# Designing a minibinder for a PqqD family protein

The target is a PqqD family protein from unclassified Caldilineaceae.

Target sequence: MASKPKIHLATRVQQSPNPIATSPVDEDLMMFSQERNSYFALKGPARAIWERIAQPIVVEQLCEELTAEFDDVDIDECQRDVIAFLTELQDEGLIRLID

Starting binder sequence: SNDPGVLSARQLLEVLQLLIKRLSKKATKKSQKKKIKKSKKQAEKLEELVKNQKPEDEESNAEIAKKIIKEVLKALDDVEGKPPWITKIPVN

Folding the sequences together gives this model.
Amino acid sequence: MASKPKIHLATRVQQSPNPIATSPVDEDLMMFSQERNSYFALKGPARAIWERIAQPIVVEQLCEELTAEFDDVDIDECQRDVIAFLTELQDEGLIRLID
Amino acid sequence: SNDPGVLSARQLLEVLQLLIKRLSKKATKKSQKKKIKKSKKQAEKLEELVKNQKPEDEESNAEIAKKIIKEVLKALDDVEGKPPWITKIPVN
Repeated sequence: MASKPKIHLATRVQQSPNPIATSPVDEDLMMFSQERNSYFALKGPARAIWERIAQPIVVEQLCEELTAEFDDVDIDECQRDVIAFLTELQDEGLIRLID
Repeated sequence: SNDPGVLSARQLLEVLQLLIKRLSKKATKKSQKKKIKKSKKQAEKLEELVKNQKPEDEESNAEIAKKIIKEVLKALDDVEGKPPWITKIPVN
């Protein structure tokens, strides 16, 4: 089984180009991927991240934008949580890495 | 542009019903089973609202969809405790 590239602070990410239907409510988001034949529930910070990666962005810059938007967010903790979440999205084929 | 559309109330009701079915199999505690029973009752009410939707009543349809999404999120919170940032709900 082929290994996938690991996500780190210098990685550039973007939403997969595959169509995804969405329904936002408050801070959260429901998504459907026909490719995965699956629904996804994105809670709080996940939706903010998803929306910011509609265009390519470097992980480190993404975290800087999130800490500026949300109060009392430690940058090191933000980076760890964002990388873990993006890795989950990568596992589900919902994002792509941009050279 | 990546604007793939909006989930319909019927699709969101499907999510709720799939989630309740999966959580019912997963629940082992009496408190979890009690919360799932409440979610099933709410899902029945929401199913009637979806069944009686009028396509031209866009505002009412949006409110029904919002109620269904909130019940999905509540069911996740009730049974899984602190839910993860992303939860996958497969159709099959």

All structures and binding outcomes here are computed predictions, not measurements.

## Round 1: histidine in place of Leu7, valine in place of Leu12, isoleucine in place of Val15

Q: The binder's loop residue Leu7 lies against target Ala21 through Ser23, Met30 and Met31. In its first helix, Leu12 and Val15 touch target Met30, and Val15 also meets target Tyr39. Claim: this variant is predicted to bind better. Agree or disagree?

A: Disagree; predicted binding is worse, so the starting design remains the incumbent. His7 hydrogen-bonds to target Ala21 but leaves both methionines, and Val12 loses target Met30. Reduced hydrophobic contact may be responsible.

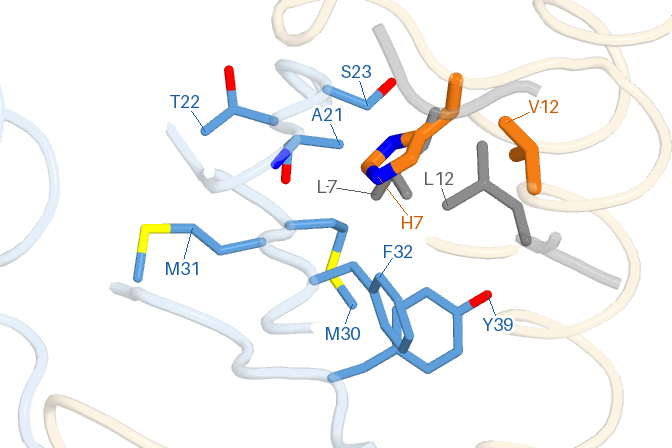
Histidine and valine (orange) in place of Leu7 and Leu12 (gray), with target Ala21, Ser23 and Met30 (blue). These views use one predicted model apiece and draw its polar contacts as dashes; the discussion ignores those that don't recur across predictions.

## Round 2: aspartate in place of Trp85

Q: Binder loop residue Trp85 touches target Pro45, Ile49, Asp81 and Phe85, with a backbone hydrogen bond to target Lys43. Does predicted binding rise after the replacement?

A: Yes, it rises sharply, and this becomes the incumbent. Of those contacts, Asp85 keeps only target Phe85 and the backbone bond. A small polar side chain may suit this loop better than a bulky ring.

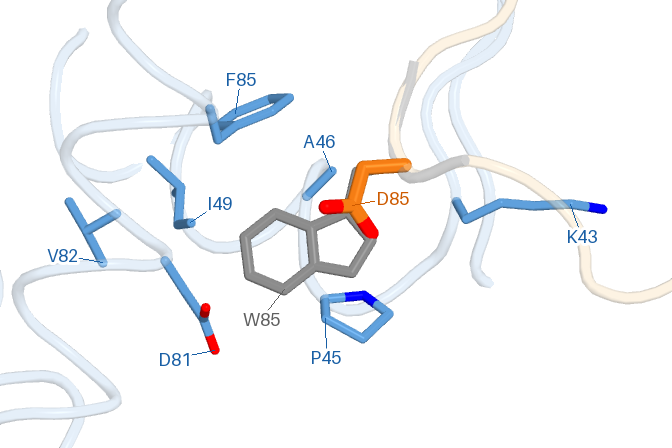
Aspartate in place of Trp85, with target Lys43, Pro45 and Phe85.

## Round 3: lysine in place of Pro84, methionine in place of Ile86, valine in place of Thr87

Q: Binder loop residue Pro84 grazes target Lys43. In the following strand, Ile86 contacts target Phe40, Leu42, Phe85 and Glu88, and Thr87 pairs backbones with target Ala41. Do these replacements leave modelled binding intact?

A: Yes, and they improve it in the model; all three are carried forward. Met86 trades target Phe85 for Leu89, while Lys84 and Val87 keep the old contacts. Flexible methionine may fit this largely hydrophobic patch better, though no single replacement can be credited.

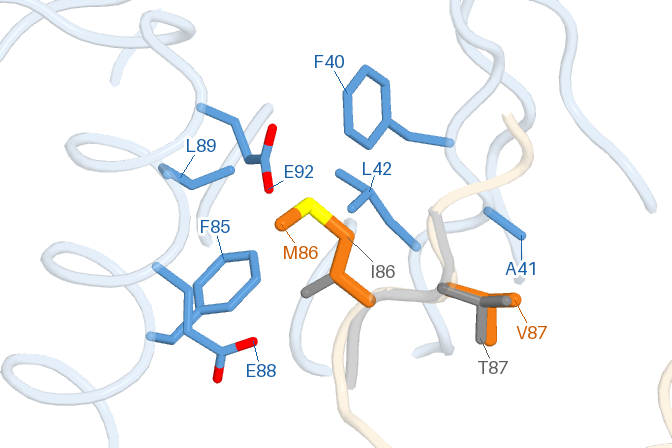
Methionine and valine in place of Ile86 and Thr87, with target Phe40, Ala41 and Leu89.

## Round 4: leucine in place of Ala75

Q: Ala75, in the binder's third helix, has no lasting target contact. Is leucine expected to increase affinity?

A: No; a large decrease is expected. Leu75 also stays off the target, while contacts with target Pro24, Asp26 and Ala41 disappear. The extra bulk may shift the helix.

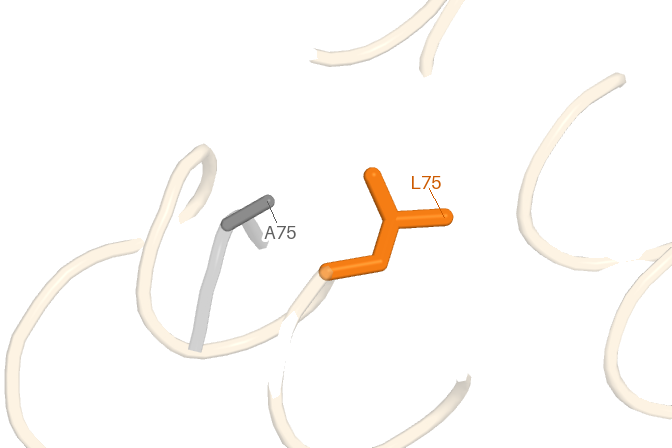
Leucine in place of Ala75, with no target residue near enough to draw.

## Round 5: valine in place of Ile69, phenylalanine in place of Leu73, valine in place of Met86

Q: On the third helix, Ile69 brushes target Val25 and Met30, and Leu73 touches target Ala41. Met86 occupies the patch around target Leu42. Do these replacements sacrifice predicted binding strength?

A: Yes, much predicted strength is lost. Val69 settles against target Val25 and Met30, and Phe73 spreads across target Asp28 through Met30 and Ala41 through Lys43, but Val86 loses target Leu89. Broader contact need not mean better fit.

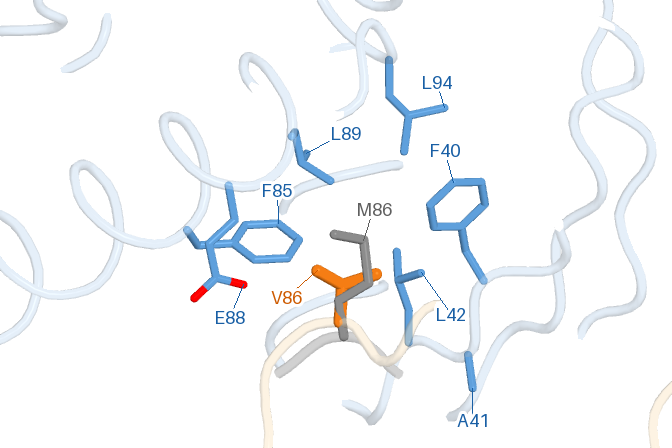
Valine in place of Met86, with target Phe40, Leu42 and Leu89.

## Round 6: isoleucine in place of Leu73

Q: Binder Leu73 rests on target Ala41. Claim: isoleucine here gives better predicted binding than the incumbent. Agree or disagree?

A: Disagree; predicted binding is far worse. Ile73 meets target Asp28 instead, and binder Lys70 loses its salt bridge to target Asp26. Branching near the backbone probably disturbs how this helix sits.

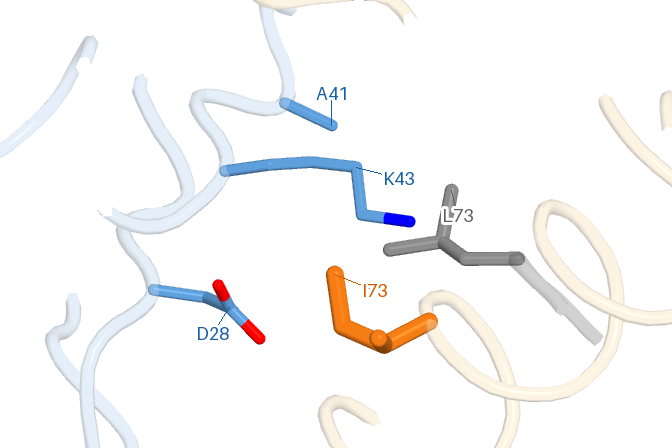
Isoleucine in place of Leu73, with target Asp28, Ala41 and Lys43.

## Round 7: isoleucine in place of Leu7

Q: Binder Leu7 now contacts target Ala21 through Ser23 and Met30. Determine whether computed binding rises with isoleucine.

A: No, computed binding stays about flat, and leucine remains. Ile7 additionally reaches target Met31, Phe32 and Tyr39. The site seems to accept either aliphatic shape.

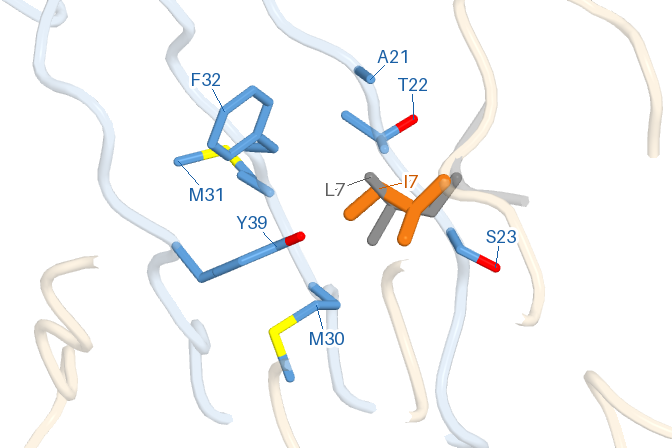
Isoleucine in place of Leu7, with target Thr22, Met30 and Phe32.

## Round 8: tyrosine in place of Leu7, leucine in place of Val15, alanine in place of Leu18

Q: Binder Leu7 and Val15 touch target Met30, while Val15 and its helix neighbour Leu18 touch target Tyr39. Do these replacements leave predicted binding intact?

A: No, predicted binding is badly impaired. Tyr7 hydrogen-bonds to the backbone of target Met31 and Phe32, but Leu15 leaves target Met30, and Ala18 and Glu14 lose target Tyr39. Weaker helix contact with that ring may contribute.

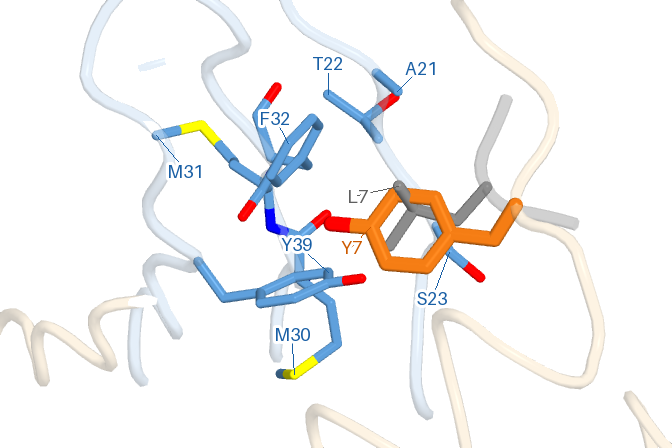
Tyrosine in place of Leu7, with target Met31, Phe32 and Tyr39.

## Round 9: threonine in place of Asp85

Q: Binder Asp85 touches target Phe85 and lies near the similarly charged target Glu88. Is threonine expected to increase affinity?

A: No; little change is expected, and aspartate stays. Thr85 hydrogen-bonds to target Glu88 but loses target Phe85, effects that may cancel. Negative charge appears unnecessary here.

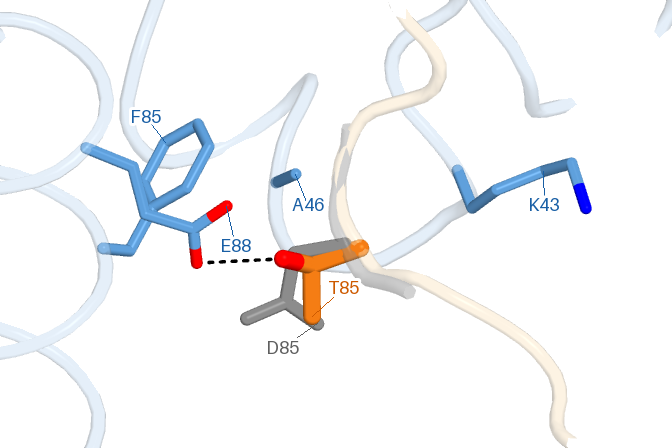
Threonine in place of Asp85, with target Lys43, Phe85 and Glu88.

## Round 10: glutamine in place of Leu7, arginine in place of Lys66, phenylalanine in place of Leu73

Q: Binder Leu7 lies along target Ala21 through Ser23. On the third helix, Lys66 hydrogen-bonds to the backbone of target Pro24, and Leu73 touches target Ala41. Is modelled binding strength sacrificed?

A: Yes, modelled strength drops steeply. Arg66 forms a salt bridge with target Asp26 and Phe73 broadens its contacts, but Gln7 disengages and binder Gly5 loses its bond to target Thr22. Losing a hydrophobic anchor may loosen this loop, though the effect is not isolated.

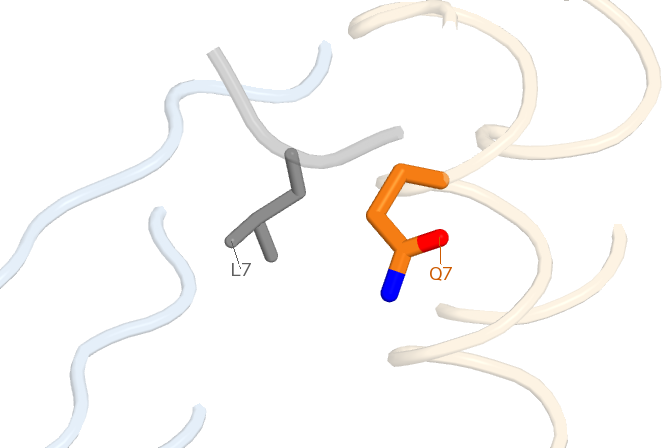
Glutamine in place of Leu7, with the old binder overlaid on the new pose.

## Round 11: phenylalanine in place of Val15, methionine in place of Lys70, glutamate in place of Lys84

Q: Binder Val15 contacts target Met30 and Tyr39, Lys70 pairs with target Asp26, and Lys84 skims target Lys43. Claim: this variant is predicted to outbind the incumbent. Agree or disagree?

A: Disagree; the prediction is about equal, so the incumbent stands. Phe15 adds target Phe40 and Ala41, Met70 exchanges the salt bridge for contact with target Val25, and Glu84 remains peripheral. Gains may offset losses.

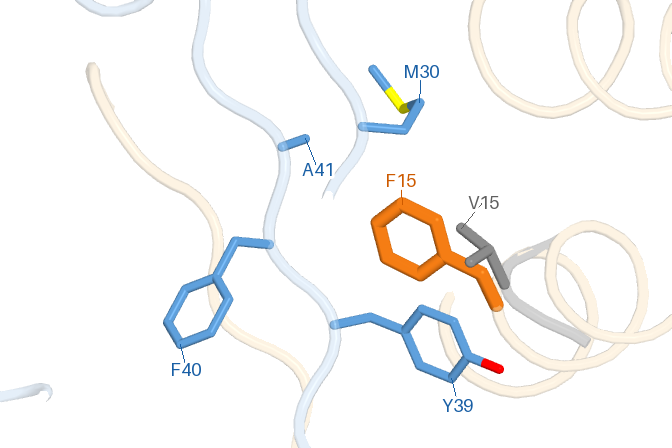
Phenylalanine in place of Val15, with target Met30, Tyr39 and Phe40.

## Round 12: tyrosine in place of Gly5

Q: Binder loop residue Gly5 makes a backbone hydrogen bond with target Thr22. Does predicted binding rise with tyrosine?

A: No, it is predicted to fall sharply. Tyr5 keeps the bond and adds target Pro19 through Ala21, but the third helix loses target Pro24 and Asp26. The loop may need glycine's small size or flexibility.

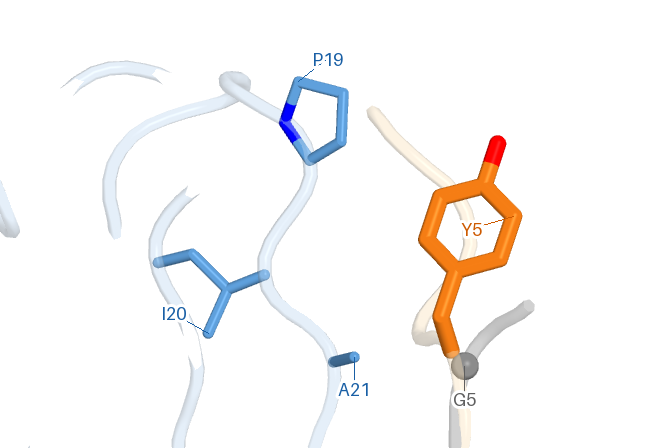
Tyrosine in place of Gly5, with target Pro19, Ile20 and Ala21.

## Round 13: threonine in place of Val6, phenylalanine in place of Leu7, glutamate in place of Asp85

Q: Binder Val6 grazes target Ala21 through Ser23, where Leu7 sits, and Asp85 touches target Phe85. Do these loop replacements leave computed binding intact?

A: No, they impair computed binding. Thr6 stays marginal, Phe7 extends to target Met31, Phe32 and Tyr39, and Glu85 keeps only its backbone bond. The contacts do not single out a cause.

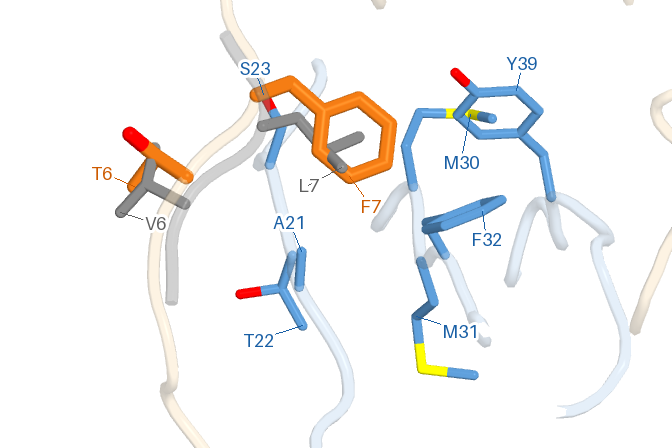
Threonine and phenylalanine in place of Val6 and Leu7, with target Thr22, Met30 and Phe32.

## Round 14: glycine in place of Pro4, valine in place of Gly5, asparagine in place of Ile89

Q: Binder Pro4 brushes target Ala21, Gly5 bonds to target Thr22, and strand residue Ile89 meets target Tyr39 through packing and a backbone bond. Is an increase in affinity expected?

A: No; a large decrease is expected. The modelled complex is too uncertain for its contacts to explain why.

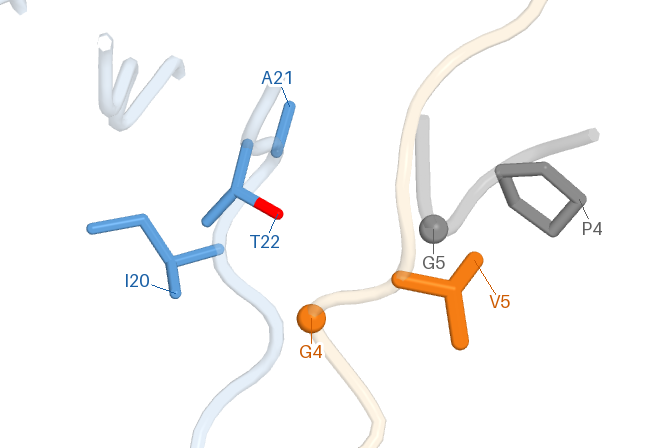
Glycine and valine in place of Pro4 and Gly5, with target Ile20, Ala21 and Thr22.

## Round 15: phenylalanine in place of Gln11

Q: Gln11, in the binder's first helix, leans on target Tyr39. Does phenylalanine sacrifice predicted binding strength?

A: Yes, predicted strength suffers greatly. Phe11 still touches target Tyr39, while binder Leu7 loses its hydrogen bond to target Ser23. These small shifts do not readily explain the loss.

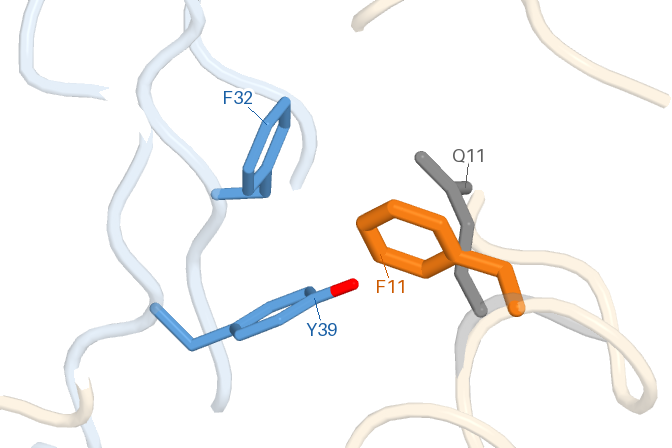
Phenylalanine in place of Gln11, with target Phe32 and Tyr39.

## Round 16: isoleucine in place of Asp85

Q: Binder Asp85 pairs backbones with target Lys43 and touches target Phe85. Claim: isoleucine improves on the incumbent's predicted binding. Agree or disagree?

A: Disagree; predicted binding is far worse. Ile85 keeps both contacts and adds target Ala46, but the salt bridge to target Asp26 disappears. Since tryptophan also fares poorly and threonine is tolerated, this position probably prefers small polar residues.

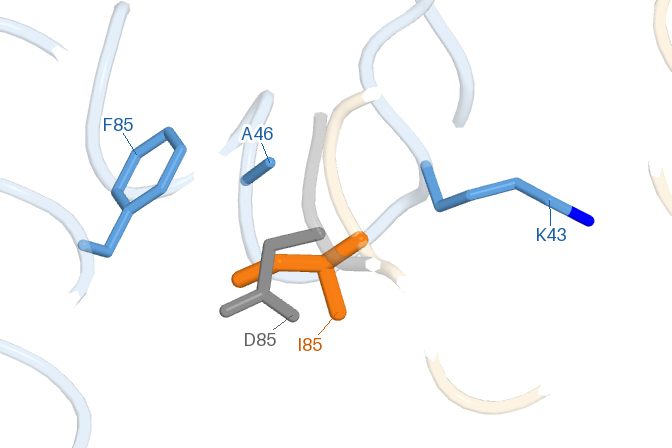
Isoleucine in place of Asp85, with target Lys43, Ala46 and Phe85.

## Round 17: glutamate in place of Leu7, arginine in place of Leu18, phenylalanine in place of Ile69

Q: Binder Leu7 covers target Ala21 through Ser23 and Met30, Leu18 touches target Tyr39, and Ile69 skims target Val25 and Met30. Determine whether modelled binding rises.

A: No, modelled binding falls steeply. Phe69 contacts target Val25, Met30 and Ala41, but Glu7 retains only target Ser23, and Arg18, Gln11 and Glu14 stop packing against target Tyr39. Charged side chains probably suit these nonpolar contacts poorly.

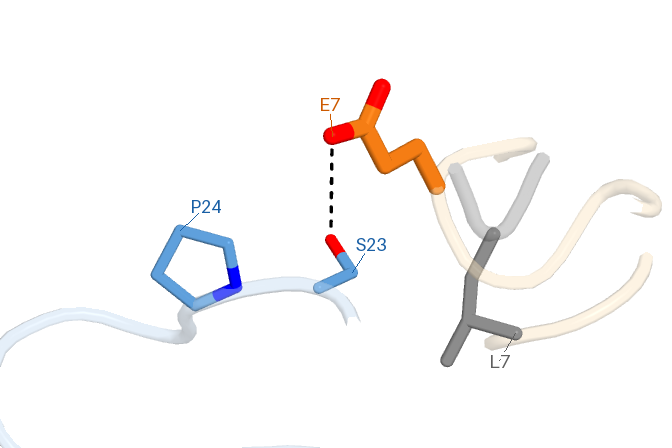
Glutamate in place of Leu7, with target Ser23 and Pro24 and the old binder overlaid on the new pose.

## What this target wants from a binder

The best design comes from round 3. It carries Lys84, Asp85, Met86 and Val87 and is predicted to bind far better than the start, with a confidently modelled interface.

Final sequence: SNDPGVLSARQLLEVLQLLIKRLSKKATKKSQKKKIKKSKKQAEKLEELVKNQKPEDEESNAEIAKKIIKEVLKALDDVEGKPKDMVKIPVN

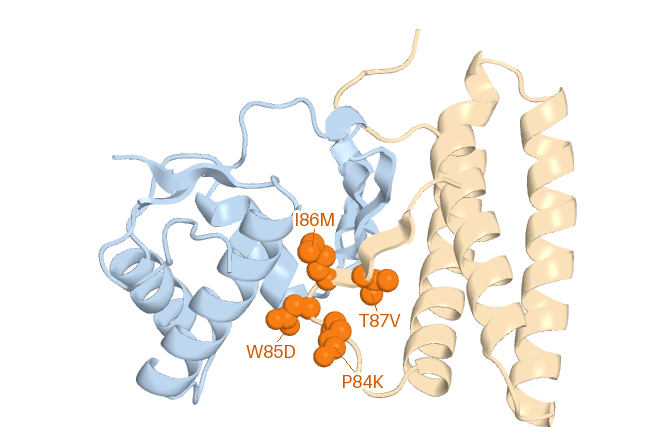
The final complex, with the target pale blue, the binder pale orange and changed side chains as orange spheres.

The predictions favor a binder segment whose positions 85, 87, 89 and 91 pair backbones with target Lys43, Ala41, Tyr39 and Asn37. The clearest gain comes from a small polar residue at 85. Beside it, hydrophobic Met86 reaches target Phe40, Leu42 and Leu89.

Elsewhere they favor glycine at 5, leucine or isoleucine at 7, and Gln11, Glu14, Val15 and Leu18 gathered around target Tyr39. On the third helix they favor Leu73 and a small Ala75. The best model also has salt bridges from binder Lys70, Asp77 and Lys88 to target Asp26, Lys43 and Glu92.

They disfavor tyrosine at 5, phenylalanine at 11, isoleucine at 73, leucine at 75 and large hydrophobic residues at 85. Polar residues at 7 also look unfavorable, though they appear only alongside other replacements. Extra contact alone is a poor guide to predicted binding.